Interviewer: The target is large ribosomal subunit protein eL33 from a Candidatus Bathyarchaeota archaeon: MVKEKTEGLTYATVINFRIGLKTQKNNELLLKIPNIEDSSRAAGYIGKKVVCLLGSKKIHGKIVDVHGKNGVVRARFKKGLPGDVVGTKVLVF

The starting nanobody, numbered sequentially along its chain, is: QVQLQESGGGLVQAGGSLRLSCAASGRTSSINAYGWFRQAPGTEREFVAAILWIDDSPYYADSVKGRFTISIDKAKNTVYLQMNSLKPEDTAVYYCAAAQFDSRYSMDDYWGQGTQVTVSS

Predicted complex (target, then binder):
């Protein structure tokens, strides 16, 4: 099937924090979007809004770039996120 | 198991208004967000608006901001889309959607069958 872009209410899985030059960037996450396996398709998500829901709290962010060649994207959030966010889901608009 | 039923579509003249409703039933606990999406013939489905359950925070596509308002009646589990200043390019089938997830364990999407909105010039 040719690449299907879902512009709808999409989830991404938090893979890890972005690691900078030997430091962790607490407000930047690496996200895996289902069925997106290459950087070309991942680039279509640049600029989309993301929301991380942690219990009763929400933290807003935006997809700012692709990461690597395997469909991972990088999102920047307005606040730092706790370490237990890894493995959770975020909403992508 | 969540069922979504849209209503309120129809034919309206440009500049007019329409209010869509989406009633949710079934296992609606843990729904984190509701949204509206639309699809015109020959196009991909596009995001219109979303609302978060936790605090009613609304989100809008740029093309509808200032004209459309999303809201929720939590007692009725019903989401609304108030559409004002309608344009012919708003013509589409409008779908209600719900996102239900525990941030650690599971993720589910639910979709309604859609309701047609036609805006004549």
């Amino acid at each position: 099937m040719v690449k299907e872009k879902t512009e709808g209410l999409t989830y991404a899985t938090v893979i890890n924090f972005r690691i900078g030059l030997k430091t962790q960037k607490n407000n930047e996450l690496l996200l895996k979007i289902p069925n997106i396996e290459d950087s070309s398709r991942a680039a279509g998500y640049i600029g989309k809004k993301v929301v991380c829901l942690l219990g009763s709290k929400k933290i807003h962010g935006k997809i700012v770039d692709v990461h690597g060649k395997n469909g991972v994207v990088r999102a920047r959030f307005k606040k730092g996120l706790p370490g237990d966010v890894v493995g959770t889901k975020v909403l992508v608009f | 198991q969540v069922q979504l039923q849209e209503s309120g579509g129809g034919l309206v003249q440009a500049g007019g208004s329409l209010r869509l409703s989406c009633a949710a039933s079934g296992r609606t606990s843990s729904i984190n967000a509701y949204g509206w999406f639309r699809q015109a013939p020959g196009t991909e489905r596009e995001f219109v608006a979303a609302i978060l359950w936790i605090d009613d925070s609304p989100y809008y596509a740029d093309s509808v901001k200032g004209r459309f308002t999303i809201s929720i009646d939590k007692a009725k589990n019903t989401v609304y889309l108030q559409m004002n200043s309608l344009k012919p390019e708003d013509t589409a089938v409008y779908y209600c959607a719900a996102a239900q997830f525990d941030s650690r364990y599971s993720m589910d999407d639910y979709w309604g069958q859609g309701t047609q909105v036609t805006v004549s010039s």

Designer: None of these binders has been made or assayed, so every structure and binding effect is a prediction.

Interviewer: What does p.Asp108Pro do in the nanobody's CDR3?

Designer: It is predicted to be harmful. Proline removes a charge and restricts the backbone, but neither design can be placed reliably on the target, so contacts offer no explanation. The starting design remains the parent, the best so far, on which each variant is built.

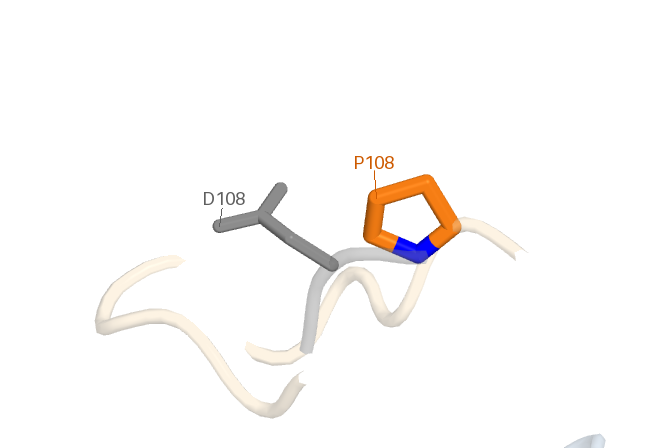
The p.Asp108Pro site, with the old side chain gray and the new one orange; target residues, blue in close-ups, are too distant to appear. Dashes in these pictures mark polar contacts in a single prediction; a bond that most other predictions lack is treated as absent in the text.

Interviewer: And p.Asp109Phe, next door?

Designer: That is predicted to be harmless, with no gain either. An aromatic ring replaces the acid, but the binding position stays uncertain and we keep the parent.

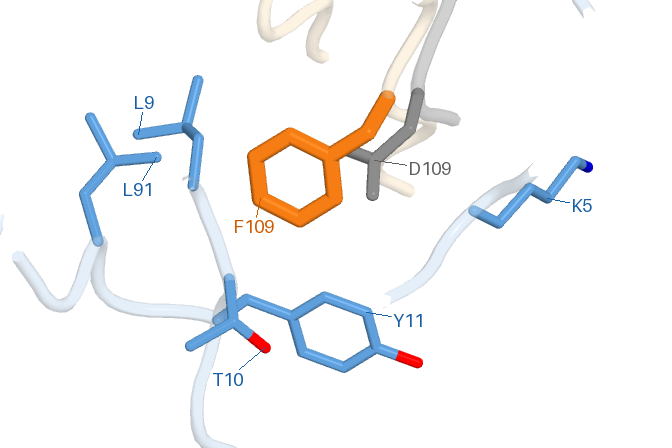
The p.Asp109Phe mutation with target Leu9, Thr10, Tyr11 and Leu91.

Interviewer: What about a larger ring, p.Asp109Trp?

Designer: Affinity is expected to stay about the same. The complex is still too uncertain to assign contacts, and Asp109 stays.

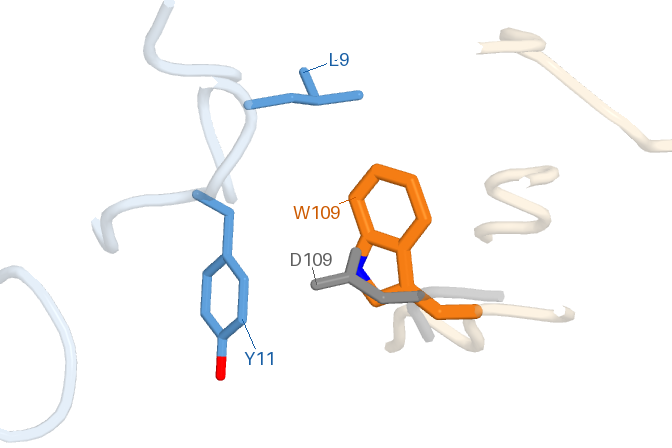
The p.Asp109Trp mutation with target Leu9 and Tyr11.

Interviewer: How do p.Ala98Phe, p.Ser103Tyr and p.Asp108Asn fare together?

Designer: The variant is predicted to bind about as well as the parent. CDR3 gains aromatic rings and loses a charge without settling on the target. None of these is retained.

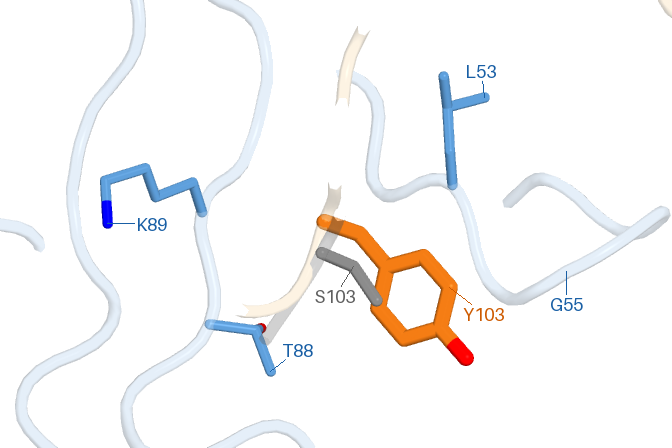
The p.Ser103Tyr mutation with target Leu53, Gly55, Thr88 and Lys89.

Interviewer: And p.Ser103Thr alone?

Designer: It is predicted to be neutral. Threonine keeps the hydroxyl and adds a methyl group, but there is still no dependable placement. The parent stands.

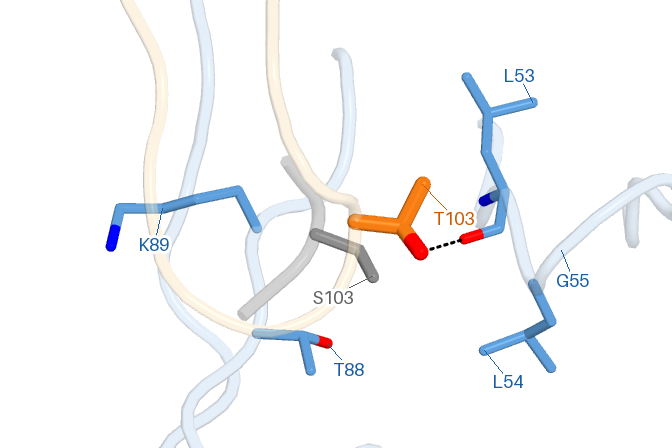
The p.Ser103Thr mutation with target Leu53, Leu54, Thr88 and Lys89.

Interviewer: In CDR1, what does p.Asn32Val do?

Designer: It is expected to enhance affinity. With asparagine the binding position was unresolved; now the model gives a defined complex, with Val32 resting against Leu53 on a target strand. A nonpolar side chain probably suits that leucine better than an amide, which needs hydrogen-bond partners when buried. This variant becomes the parent.

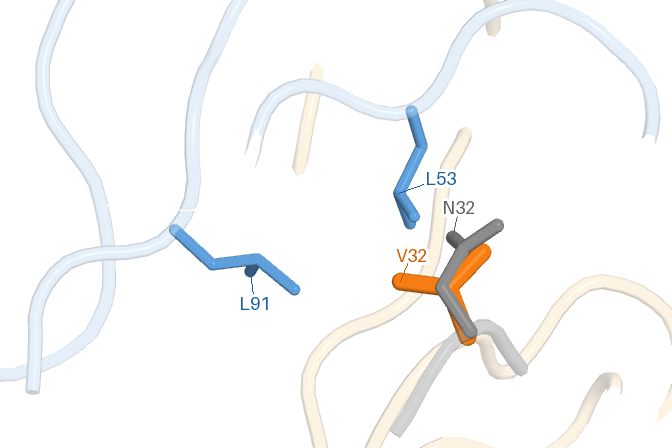
The p.Asn32Val mutation with target Leu53 and Leu91.

Interviewer: How does p.Asp109Phe behave on this parent?

Designer: Here it is predicted to bind worse. Asp109 only grazes the target's Lys5, Thr10 and Tyr11, while phenylalanine lies against Leu9, Thr10 and Tyr11. However, the binder's Met107 loses its contact with that same Tyr11. The ring may be displacing a useful neighbor, and we keep the parent.

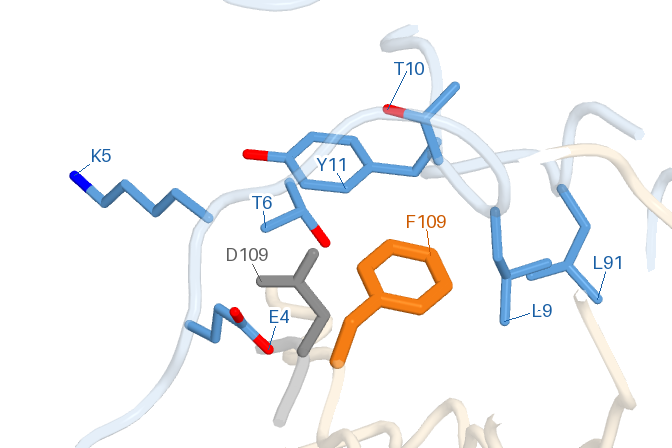
The p.Asp109Phe mutation with target Lys5, Leu9, Thr10 and Tyr11.

Interviewer: Suppose p.Asp109Phe comes with p.Ala50Leu and p.Ser57Ala in CDR2.

Designer: That combination is expected to be a stronger binder. Leu50 meets the target's Phe93, as alanine did, with a larger nonpolar side chain. Ala57 gives up serine's hydrogen bond to target Lys58, while the binder's Asp55 comes to lie against that lysine. Phe109 now reaches target Leu91 as well as Leu9, Thr10 and Tyr11. In the framework, Phe37 gains contact with target Gly8, and Trp111 with Leu9.

Since Phe109 alone was unfavorable, the CDR2 changes may let it sit differently, but no single mutation can take the credit. All three enter the new parent.

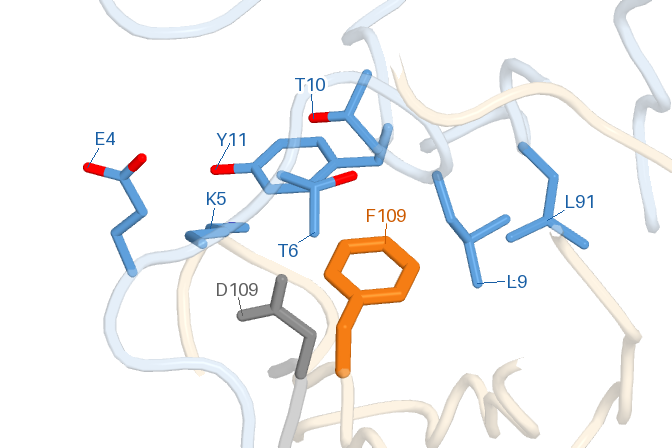
The p.Asp109Phe mutation with target Leu9, Thr10, Tyr11 and Leu91.

Interviewer: What happens with p.Ala33Ser, p.Leu52Ser and p.Phe109Met?

Designer: Predicted binding is far worse. In the parent, Ala33 in CDR1 brushes target Leu91, Leu52 in CDR2 leans on Lys58, and Phe109 covers the patch around Tyr11. The variant no longer has a reliable binding position. Losing so much nonpolar surface is a plausible cause, though the mutations cannot be separated. All are dropped.

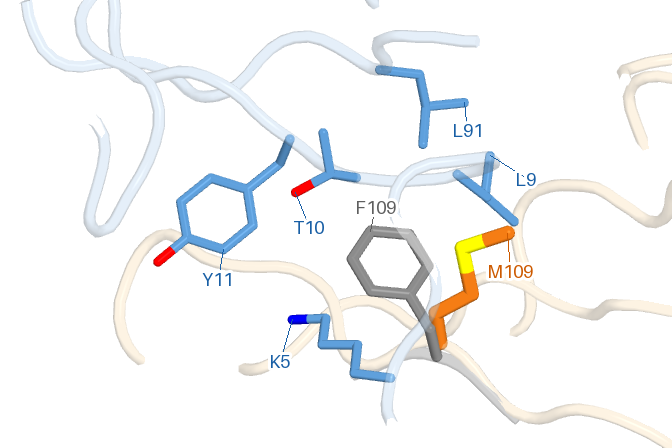
The p.Phe109Met mutation, with the variant overlaid on the parent's pose, beside target Leu9, Tyr11 and Leu91.

Interviewer: What about p.Val32Ile?

Designer: It is predicted to be harmless but no improvement. Isoleucine contacts target Leu53 just as valine does, so either branched nonpolar side chain seems to serve. Val32 stays.

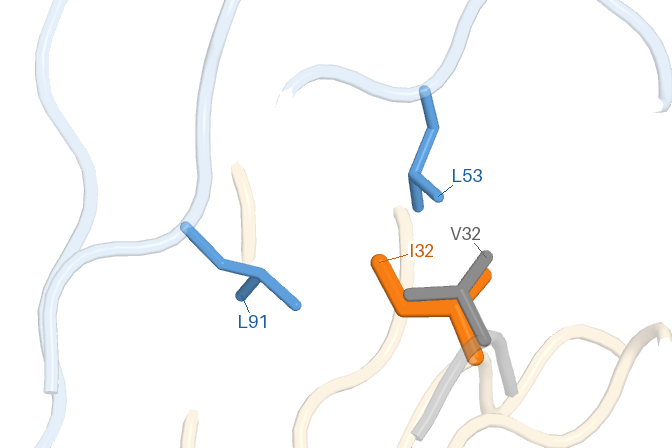
The p.Val32Ile mutation with target Leu53 and Leu91.

Interviewer: And p.Gln100Glu, p.Ser106Arg and p.Phe109Gln, all in CDR3?

Designer: Together they are expected to reduce affinity. Glu100 skims target Tyr11, where glutamine had no lasting contact, and Arg106 loses serine's light touch on Lys89. Gln109 trades the ring's broad packing for a hydrogen bond to the backbone of target Leu9. The binder's Ala99 also reaches Leu9, but its Trp111 leaves that residue and its Met107 leaves Leu91. The hydrogen bond probably cannot repay the lost nonpolar contact, although the other mutations may contribute. The parent is unchanged.

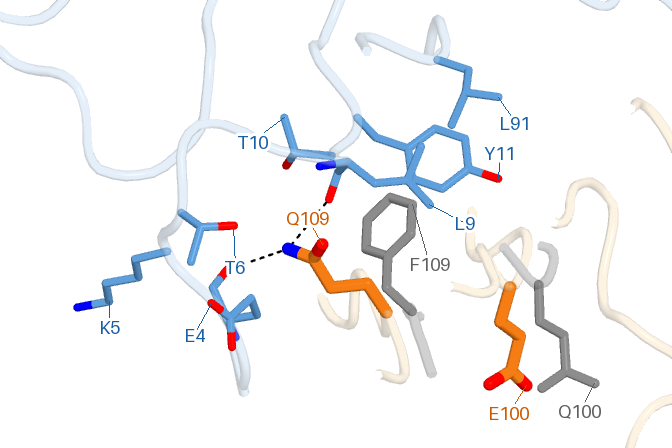
The p.Phe109Gln and p.Gln100Glu mutations with target Leu9, Thr10, Tyr11 and Leu91.

Interviewer: How about p.Ala33Leu with p.Asp55Trp and p.Tyr59Thr in CDR2?

Designer: This is expected to be a much weaker binder. Leu33 sits more firmly on target Leu91 than alanine did. Trp55 spreads over target Leu53, Ser56, Lys57 and Lys58 and hydrogen-bonds to the Ser56 backbone, and the binder's Arg104 bonds to the backbone of target Asp84.

But Asp55's salt bridge to Lys58 is gone. And where Tyr59 lay across target Val51, His60 and Phe93, threonine only brushes Lys49, His60 and Phe93. Those losses may outweigh the additions, or the bulkier residues may fit poorly. We keep the parent.

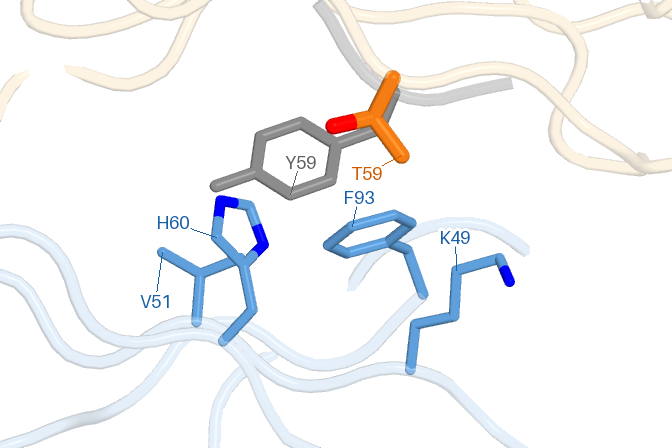
The p.Tyr59Thr mutation with target Lys49, Val51, His60 and Phe93.

Interviewer: What does p.Ala33Asn do by itself?

Designer: It is predicted to be harmful. Alanine lightly touches target Leu91, whereas asparagine hydrogen-bonds to Tyr11. The binder's Tyr59 gains a hydrogen bond to target Lys58, and its Ala99 meets Tyr11. Meanwhile Val32, Phe37 and Met107 lose their respective target partners Leu53, Gly8 and Leu91, and the binder's Lys65 approaches the similarly charged target Lys49. Accommodating the amide seems to disturb the wider fit, so Ala33 stays.

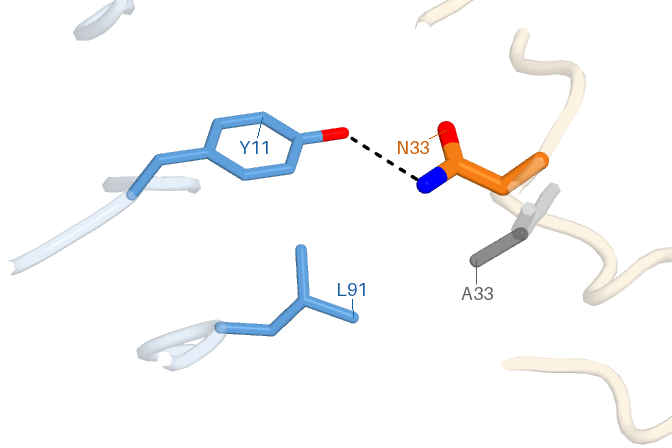
The p.Ala33Asn mutation with target Tyr11 and Leu91.

Interviewer: Back in CDR2, what of p.Leu50Pro, p.Leu52Asn and p.Ile54Phe?

Designer: They are expected to reduce affinity sharply. Pro50 keeps only a faint version of leucine's contact with target Phe93. Asn52 leaves Lys58 and just grazes Val51 and Leu91. Ile54 rested on target Ser56, while Phe54 lies against Lys58 and makes a backbone hydrogen bond to it. The whole nanobody shifts, breaking Asp55's salt bridge and Tyr59's contact with target Val51. Proline could distort the local backbone, but it is not tried alone. None is carried forward.

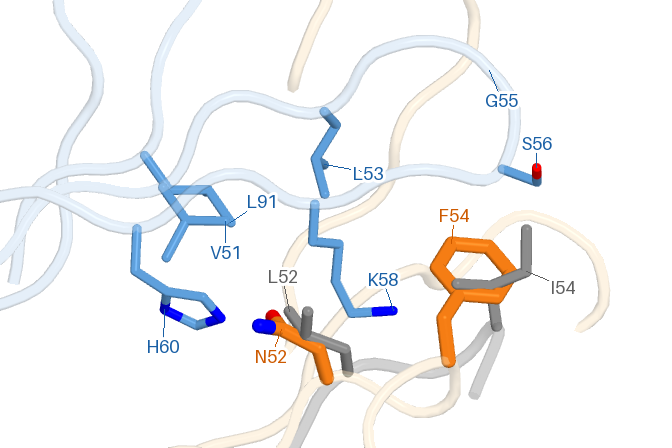
The p.Ile54Phe and p.Leu52Asn mutations with target Val51, Ser56, Lys58 and Leu91.

Interviewer: And p.Phe109Trp?

Designer: The variant is predicted to bind worse. Tryptophan covers the same target residues as phenylalanine: Leu9, Thr10, Tyr11 and Leu91. The binder's Arg104 gains contact with target Asp84, including a hydrogen bond to its backbone, but Tyr59 loses target Val51. Perhaps the larger ring nudges the far side of the interface out of place. Phe109 stays.

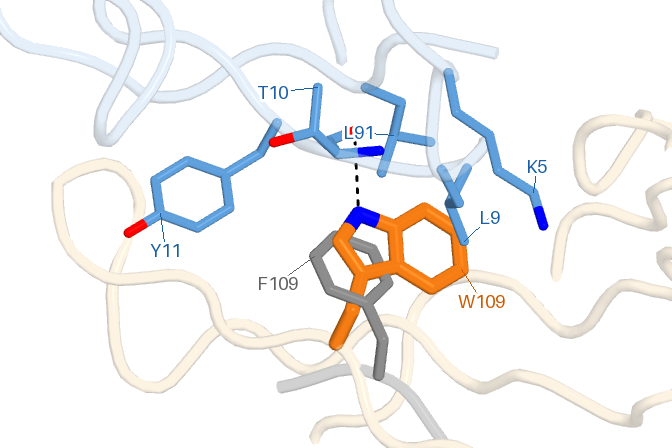
The p.Phe109Trp mutation with target Leu9, Thr10, Tyr11 and Leu91.

Interviewer: What does p.Ser106Thr do?

Designer: No real change in affinity is expected. Both side chains make only glancing contact with target Lys89, so the added methyl probably has little to act on. The parent keeps serine.

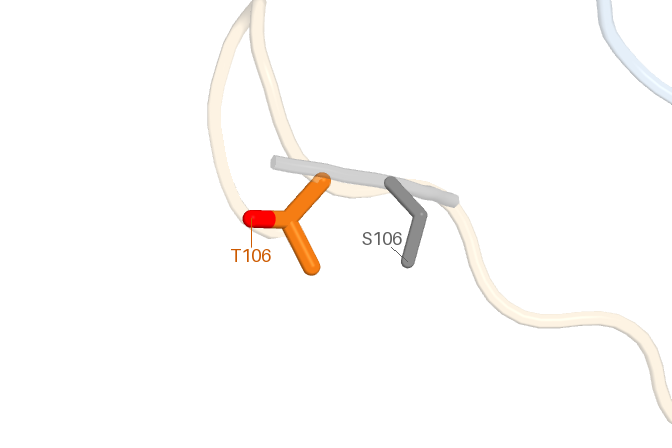
The p.Ser106Thr site, with the parent overlaid on the variant's pose and no target residue close enough to draw.

Interviewer: And p.Phe101Met in CDR3?

Designer: It is predicted to be very helpful. Phe101 has no consistent contact with the target, while methionine settles against Leu53, the residue Val32 also touches. The binder's Leu52 gains contact with target Val51, Met107 with Val90, and Arg104 hydrogen-bonds to the Asp84 backbone. A flexible nonpolar chain may fit where the rigid ring could not, letting the loops sit closer. This mutation is kept.

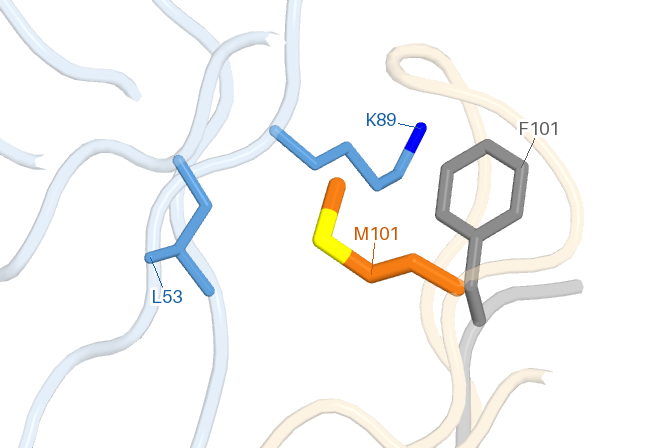
The p.Phe101Met mutation with target Leu53 and Lys89.

Interviewer: Which design is best overall?

Designer: That last variant, carrying p.Asn32Val, p.Ala50Leu, p.Ser57Ala, p.Phe101Met and p.Asp109Phe. It is predicted to bind far better than the start, with a confidently modelled interface.

Its sequence is: QVQLQESGGGLVQAGGSLRLSCAASGRTSSIVAYGWFRQAPGTEREFVALILWIDDAPYYADSVKGRFTISIDKAKNTVYLQMNSLKPEDTAVYYCAAAQMDSRYSMDFYWGQGTQVTVSS

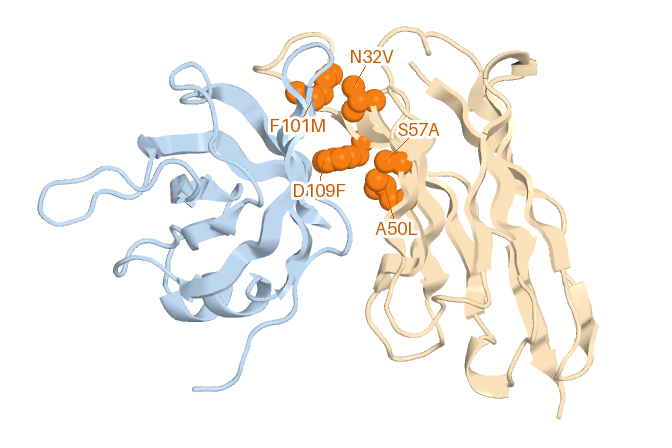
The whole final complex, with the target pale blue, the binder pale orange and side chains that differ from the start as orange spheres.

Interviewer: So what does this target want from a binder?

Designer: The predictions favor nonpolar coverage of its strands. Target Leu53 suits valine or isoleucine at binder position 32 and methionine at 101. Target Phe93 is covered by the binder's Phe47, Leu50 and Tyr59, and target Val51 by Leu52 and Tyr59. The patch of Leu9, Tyr11 and Leu91 takes the binder's Met107 and Phe109, with framework Phe37 and Trp111 against Leu9. Phenylalanine at 109 is favored only alongside the accompanying CDR2 changes.

Polar contacts complete the modelled interface. The binder's Asp55 pairs with target Lys58, Arg104 pairs with Asp84, and Tyr59 hydrogen-bonds to His60. The backbones of Arg104 and Tyr105 form hydrogen bonds with target Lys89.

The predictions disfavor asparagine at binder position 33, where alanine is never bettered, and tryptophan in place of Phe109. They also disfavor combinations that strip nonpolar side chains from 50, 52, 59 or 109, or that break the salt bridge to Lys58. Several variants gain hydrogen bonds yet are predicted to bind worse, so a new contact should be weighed against what it displaces.